Designing a minibinder against NinB

The target is the NinB protein, and the sequence used here may be just one domain of it: MKAQTFVIKDHAQITSVIAFLHTNYTKANFENKPLVVRVDQKEDDRSKAQNRLYWKWLTQWAKHQGSDKDTEHLFFKRKFLSVIFYRDDVGQYRNTFDAVKVLKQQKHPMYQYVASGLNELISTTDASVQQFTEYLNDIHAFCNKQGCWLETPEDLMWVMESRV

The site on NinB is a mostly helical surface with adjoining loops, where hydrophobic side chains lie among polar and charged ones.

The starting design is a helical minibinder of 72 residues: QSPEEKEKATEELAELFLKIADKKEAAKTEKDFNEIIEFIRGNREFFKTLMDPDTVDRLFDQLIKIVRRKGQ

Predicted starting complex, target first:
Amino acid sequence: MKAQTFVIKDHAQITSVIAFLHTNYTKANFENKPLVVRVDQKEDDRSKAQNRLYWKWLTQWAKHQGSDKDTEHLFFKRKFLSVIFYRDDVGQYRNTFDAVKVLKQQKHPMYQYVASGLNELISTTDASVQQFTEYLNDIHAFCNKQGCWLETPEDLMWVMESRV
Amino acid sequence: QSPEEKEKATEELAELFLKIADKKEAAKTEKDFNEIIEFIRGNREFFKTLMDPDTVDRLFDQLIKIVRRKGQ
């Protein structure tokens, strides 16, 4: 059974939770896989919510690709986050990558080795909320085009909403 | 950081990267690699006068990892 999430704002959602449990608990017990209920407060920190959604999407995408989430984490950082950080000069990424291009211009045999190693500096912890939002949207669009429909839980839907 | 300060930082980084790349290409022994690492470490404080110190620390730690990486 796929995990279900209810956001409780009034009595109507409490009624929905009760109906769901009532409908499903006997089948779960019959299958010897009892229901587990977890109750948490909704995540209010946008940065923390973005990170949770990101790793959930990486897991879904990695499964679709027959890969692992750490490999796909690196792939997306190189493909999308690097472009955003270069554009926005995050943590002096622009200066650094402009400097390494001198190796390319001089046809230095070590260019690819150094440039590849410097791409590993890219970290999601350096992204602003706005940059991370763009990154998530790029990932979502890319995966959908590849036939992987990334799921967004109801309690994280607000992370995908454009604010600017 | 002014445009002039950014340009100087980029020029100094490019010279640093060229020196490290030349040294790494020529390196054959563990002593050679250790000398490159000490060269990088010796430049750390100078670059902190040009760039954000936390950025310099992360960049230079990555440069050391690149020098130590075997099998090109």

All structures and binding outcomes described here come from computation, and none has been measured. Each variant is made from the reference, meaning the best design so far, and is compared with it. Mutations are always in the binder.

1. Q: What does Q1I do at the binder's N-terminus? A: It is predicted to weaken binding greatly and is dropped. Gln1 hydrogen-bonds to target Gln92, which an isoleucine side chain cannot do. The variant has no reliable placement on NinB, though one lost bond at a chain end hardly explains so large an effect.

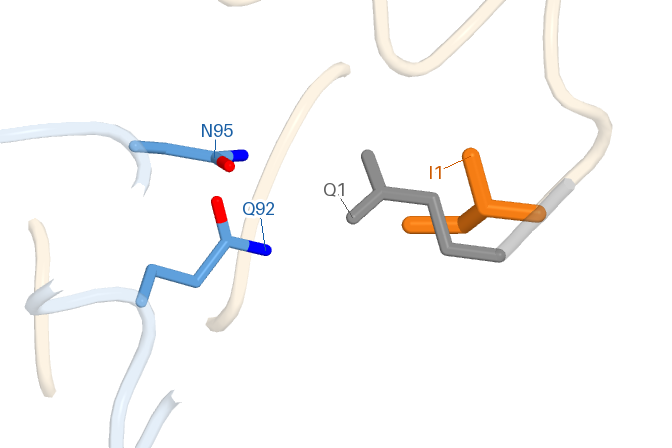
Q1I laid onto the reference pose near target Gln92 and Asn95, with the old side chain gray, the new one orange and target residues blue. Dashes in these pictures mark polar contacts in a single prediction; only those that persist from model to model count as bonds in the text.

2. Q: How does Q62R, in helix 3, compare? A: Predicted binding is about the same, so Gln62 stays. Glutamine hydrogen-bonds to target Glu120 and the Gly117 backbone and rests against Leu121. Arginine keeps the Gly117 and Leu121 contacts and forms a salt bridge with Glu120, apparently an even trade.

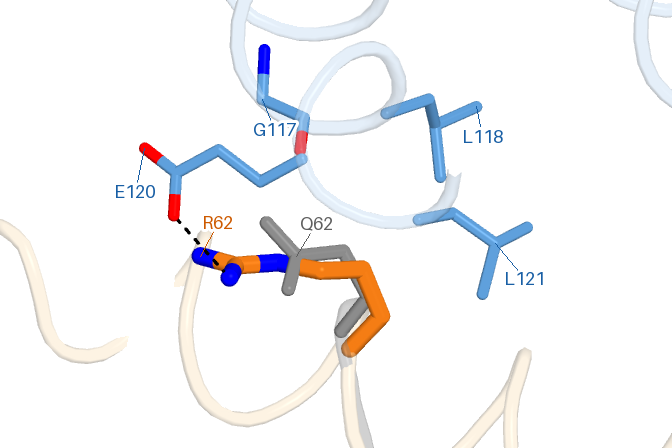
Q62R with target Gly117, Leu118, Glu120 and Leu121.

3. Q: What follows from F17D in helix 1? A: The variant is expected to be a far weaker binder, and Phe17 is retained. Its ring nestles among target Thr96, Ala99, Val100 and Leu118, whereas with aspartate the modelled complex becomes uncertain. Putting a short, charged side chain in this largely nonpolar patch probably sacrifices packing and adds the cost of stripping water from a charge.

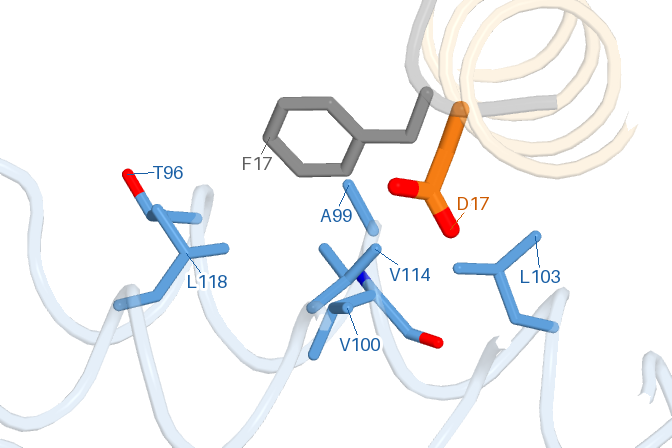
F17D laid onto the reference pose among target Thr96, Ala99, Val100 and Leu118.

4. Q: What is the effect of A21S, one turn further along helix 1? A: Predicted binding is much weaker, so the mutation is set aside. Ala21 sits against target Leu103 and His108, and the serine variant cannot be placed with confidence. The added hydroxyl may lack a hydrogen-bond partner in a spot that suits a methyl group.

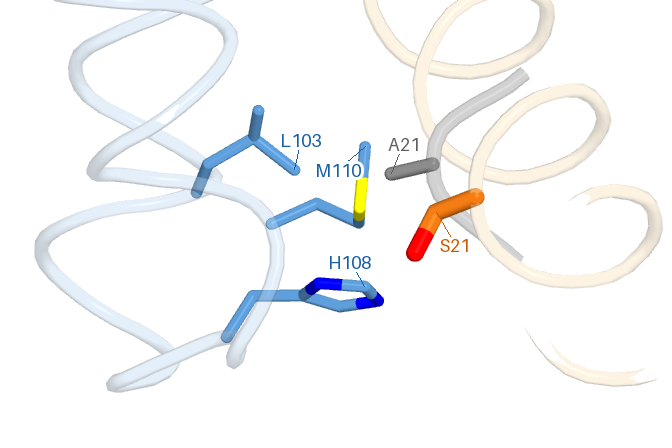
A21S with target Leu103, His108 and Met110.

5. Q: How does T10F, earlier in helix 1, fare? A: It comes out far behind in the prediction and is not kept. Thr10 lies against target Asp98 and Ala99. A rigid phenyl ring may be too bulky there, although the variant yields no dependable complex in which to check this.

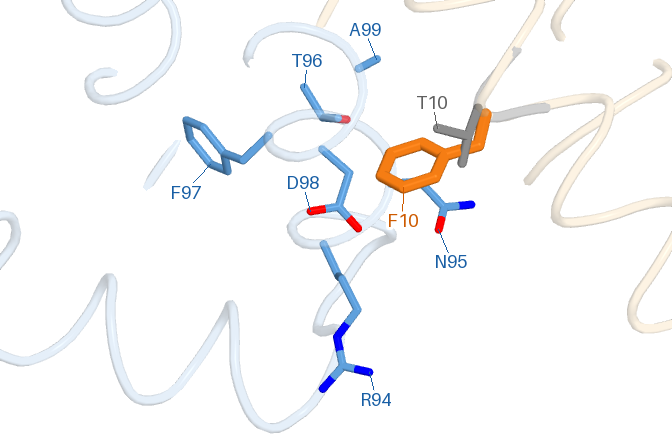
T10F laid onto the reference pose beside target Asn95, Asp98 and Ala99.

6. Q: What happens with M51H, in the loop before helix 3? A: The variant is predicted to bind far worse, and the reference stands. Met51 touches target Gln92, while the binding arrangement with histidine is unresolved. A polar ring may fit less well than a flexible nonpolar chain, but that lone contact does not account for the size of the loss.

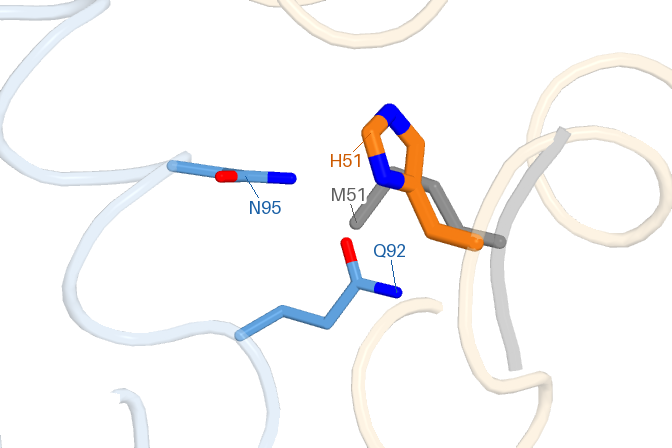
M51H laid onto the reference pose near target Gln92 and Asn95.

7. Q: What does K24L do late in helix 1? A: It is predicted to strengthen binding, and this variant becomes the reference. Lys24 contacts target Met110 and Tyr113, and Leu24 keeps only Met110. Elsewhere, binder Leu13, Leu63 and Lys70 gain contacts with target Ala99, Leu118 and Met110, respectively. Leucine is a natural hydrophobic partner for methionine and may help both helices settle against the target.

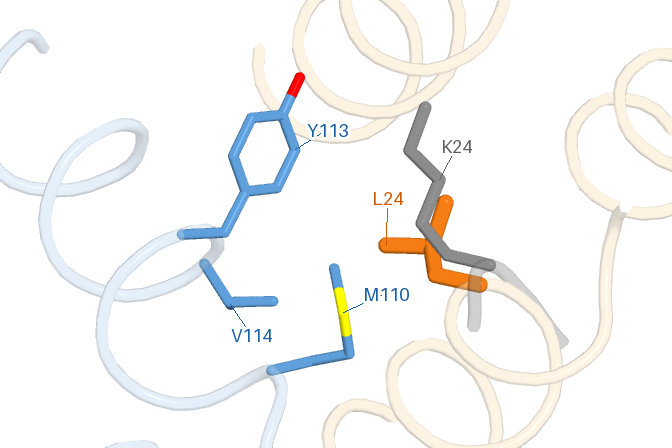
K24L with target Met110, Tyr113 and Val114.

8. Q: How does F17D fare with Leu24 now in place? A: Again predicted binding is far weaker, and Phe17 stays. The ring still meets target Thr96, Ala99, Val100 and Leu118 in the reference, and aspartate again leaves the binder's position in doubt. Leu24 evidently cannot make up for disrupting this hydrophobic cluster.

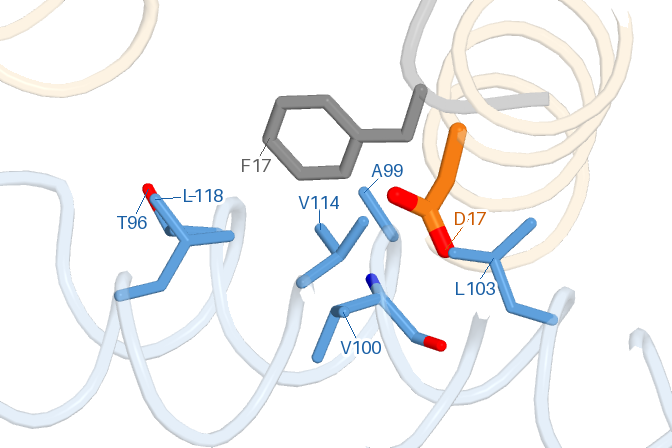
F17D laid onto the pose of the Leu24 reference among target Thr96, Ala99, Val100 and Leu118.

9. Q: What comes of A14L in the middle of helix 1? A: The variant is expected to be a much weaker binder and is discarded. Ala14 fits against target Ala99 and Val102, and no convincing complex emerges with leucine. The helices probably approach too closely here for a larger side chain, even a hydrophobic one.

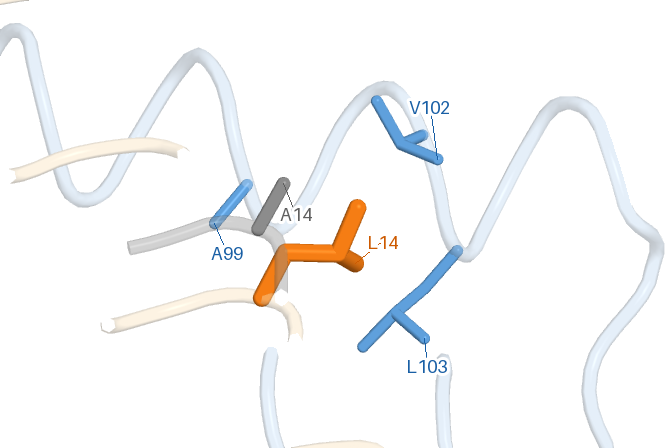
A14L with target Ala99, Val102 and Leu103.

10. Q: And L13S, at the neighboring position? A: It is predicted to weaken binding sharply, so Leu13 remains. Leucine lies against target Asn95 and Ala99, while the serine variant has no well-defined placement. A small polar side chain presumably removes nonpolar surface that supports the interface or the binder's own fold.

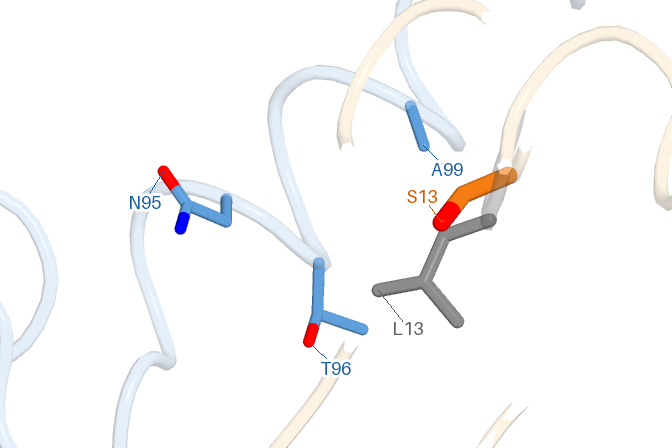
L13S with target Asn95, Thr96 and Ala99.

11. Q: What does K6N do near the start of helix 1? A: It comes out roughly level in the prediction, and Lys6 is kept. The salt bridge to target Asp89 gives way to a backbone hydrogen bond with target Asn95, and binder Asp52 gains another with target Gln92. These new bonds may offset the lost charge pair.

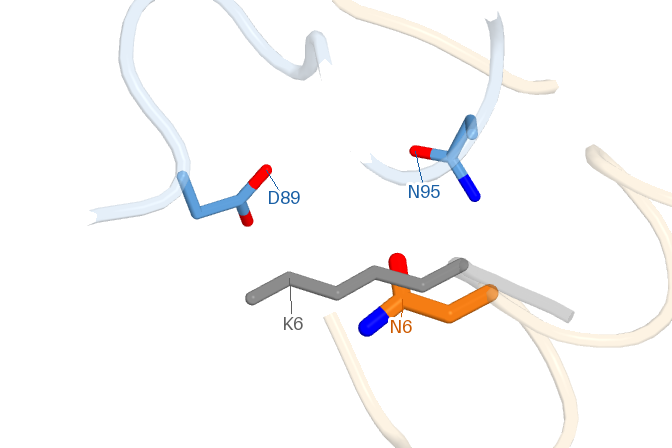
K6N with target Asp89 and Asn95.

12. Q: How does I66W, in helix 3, compare? A: The variant is predicted to bind worse and is not carried forward. Both residues make a backbone hydrogen bond with target Tyr113 and contact Tyr113 and Gly117, but tryptophan exchanges target Leu118 for Val114. Binder Leu63 also loses Leu118, and the hydrogen bonds from binder Thr10 to target Asn95 and from binder Gln62 to the Gly117 backbone disappear. The large ring seems to shift the binder at the expense of other contacts.

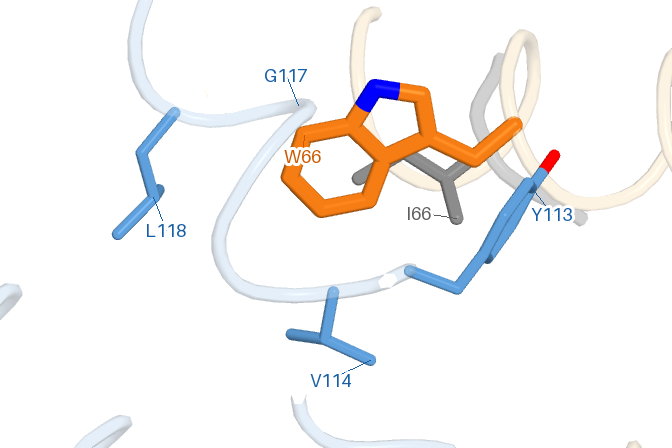
I66W with target Tyr113, Val114, Gly117 and Leu118.

13. Q: What is the effect of E25F toward the end of helix 1? A: Predicted binding hardly changes, so Glu25 stays. Glutamate touches target His108 and Pro109, and phenylalanine touches Pro109 and Met110. At what appears to be the rim of the site, the ring moves the contact without any clear benefit.

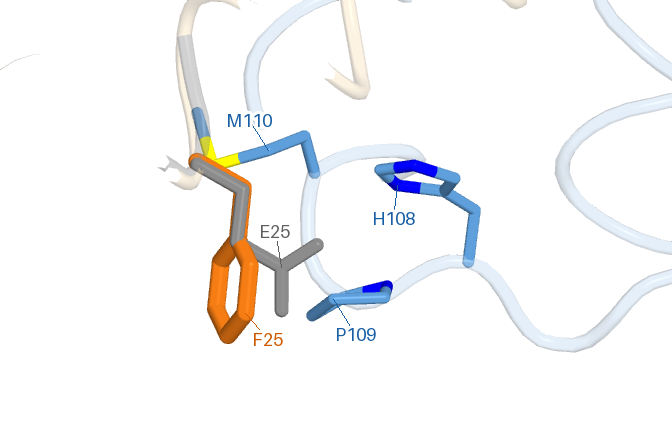
E25F with target His108, Pro109 and Met110.

14. Q: What happens with T55W, early in helix 3? A: The variant comes out ahead in the prediction and becomes the reference, carrying both Leu24 and Trp55. Thr55 reaches only target Gln92. Tryptophan spreads across Gln92, Tyr93, Thr96 and Leu121 and hydrogen-bonds to Thr96. Its broad ring and polar NH seem well matched to this mixed surface, outweighing the loss of the hydrogen bond from binder Thr10 to target Asn95 and of binder Leu13's contact with the same residue.

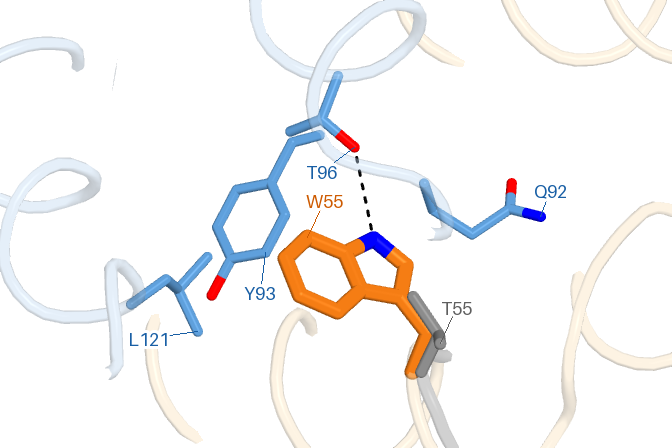
T55W with target Gln92, Tyr93, Thr96 and Leu121.

15. Q: What follows from L13V in helix 1? A: The variant is predicted to bind about equally well, leaving the reference unchanged. Leu13 now contacts target Thr96 and Ala99. Valine keeps only Ala99, and binder Leu59 loses touch with target Leu121. Set beside the serine result on the previous reference, this suggests that nonpolar character matters more here than length.

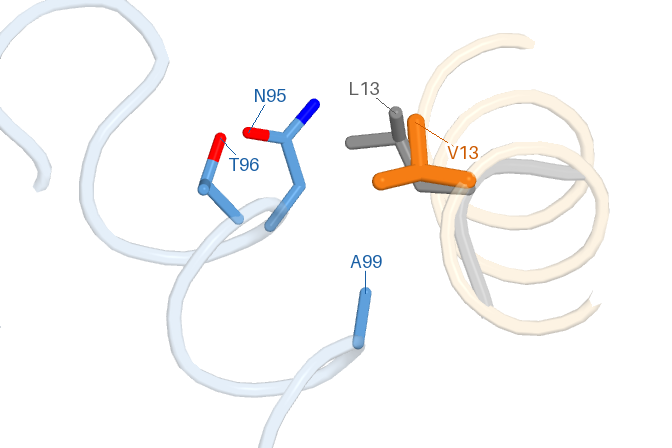
L13V with target Asn95, Thr96 and Ala99.

16. Q: How does T10E, in helix 1, fare? A: Predicted binding is essentially unchanged, and Thr10 stays. Threonine contacts target Asn95, Asp98 and Ala99. Glutamate retains the last two, despite bringing its negative charge close to that of Asp98. Its flexible chain may adapt to a space that the phenylalanine tried earlier cannot fit.

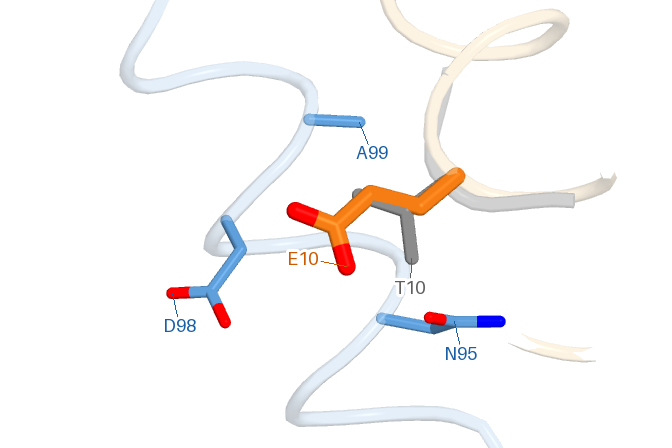
T10E with target Asn95, Asp98 and Ala99.

17. Q: What does Q62K do in helix 3? A: It finishes about level in the prediction and is not adopted. Lysine gives up the hydrogen bond to the target's Gly117 backbone, keeps the Leu121 contact and replaces the hydrogen bond to Glu120 with a salt bridge. As with arginine, a charge pair seems worth about as much as glutamine's neutral bonds.

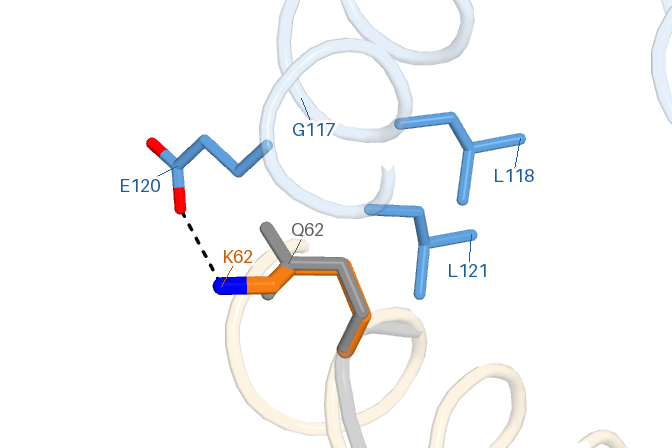
Q62K with target Gly117, Leu118, Glu120 and Leu121.

18. Q: What about R41K, in helix 2? A: Binding is predicted to stay much the same, and Arg41 remains. Neither side chain makes a lasting contact with NinB, and both are positively charged, so the interface probably feels little difference.

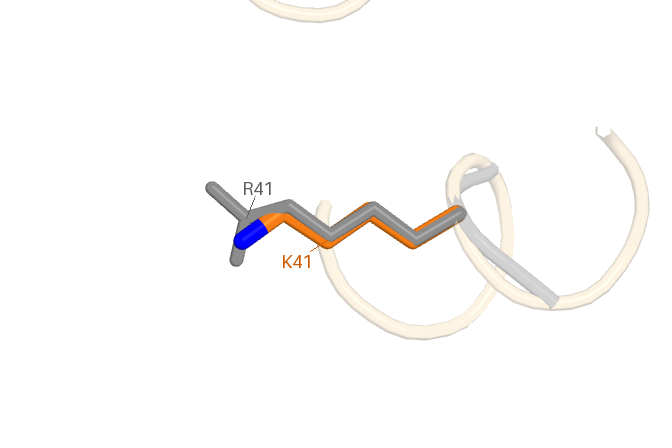
R41K, with no target residue near enough to be drawn.

19. Q: How does L18A, in helix 1, compare? A: The variant is expected to bind about as well, and Leu18 is retained. Leucine rests on target Val102, Leu103 and Gln106, whereas alanine only grazes Leu103, Gln106 and His108. The contacts do not explain why so little is lost, and they show that a well-packed residue need not be essential.

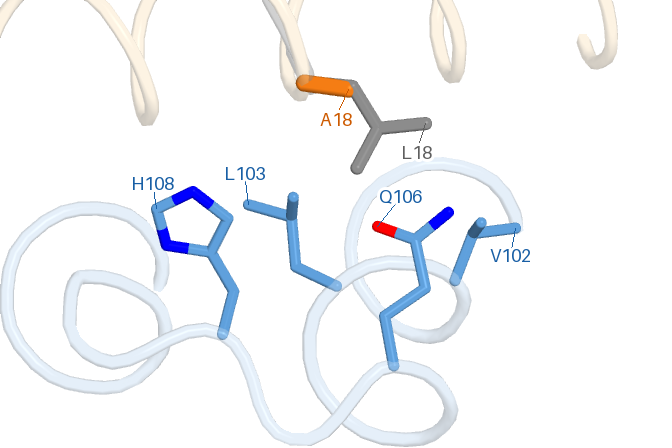
L18A with target Val102, Leu103, Gln106 and His108.

The best design overall combines K24L and T55W. It is predicted to bind far better than the starting design, and its interface is modelled with confidence.

Its sequence is: QSPEEKEKATEELAELFLKIADKLEAAKTEKDFNEIIEFIRGNREFFKTLMDPDWVDRLFDQLIKIVRRKGQ

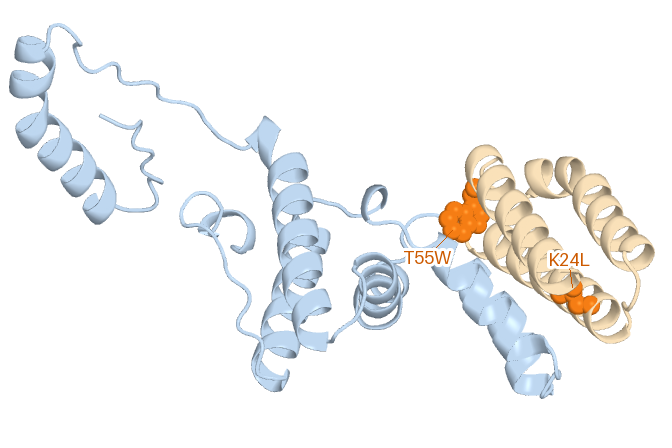
The whole final complex, with the target pale blue, the binder pale orange and the side chains changed by K24L and T55W as orange spheres.

Against this site, the predictions favor a binder that presents hydrophobic side chains of well-matched size from helices 1 and 3. On helix 1, they favor Phe17 in the patch formed by target Thr96, Ala99, Val100 and Leu118, flanked by small alanines at binder positions 14 and 21. Position 13 suits an aliphatic residue such as leucine or valine, and position 24 suits leucine against target Met110. On helix 3, they favor a broad tryptophan at position 55, across target Gln92, Tyr93, Thr96 and Leu121, and the more compact isoleucine at position 66, beside target Tyr113, Gly117 and Leu118.

Binder position 62 can meet target Glu120 with glutamine, arginine or lysine, and K6N, T10E, L18A, E25F and R41K make little predicted difference. The predictions argue against aspartate at position 17, serine at 13 or 21, and the extra bulk of phenylalanine at 10, leucine at 14 or tryptophan at 66. They also favor keeping Gln1 over isoleucine and Met51 over histidine, for reasons the contacts leave unclear.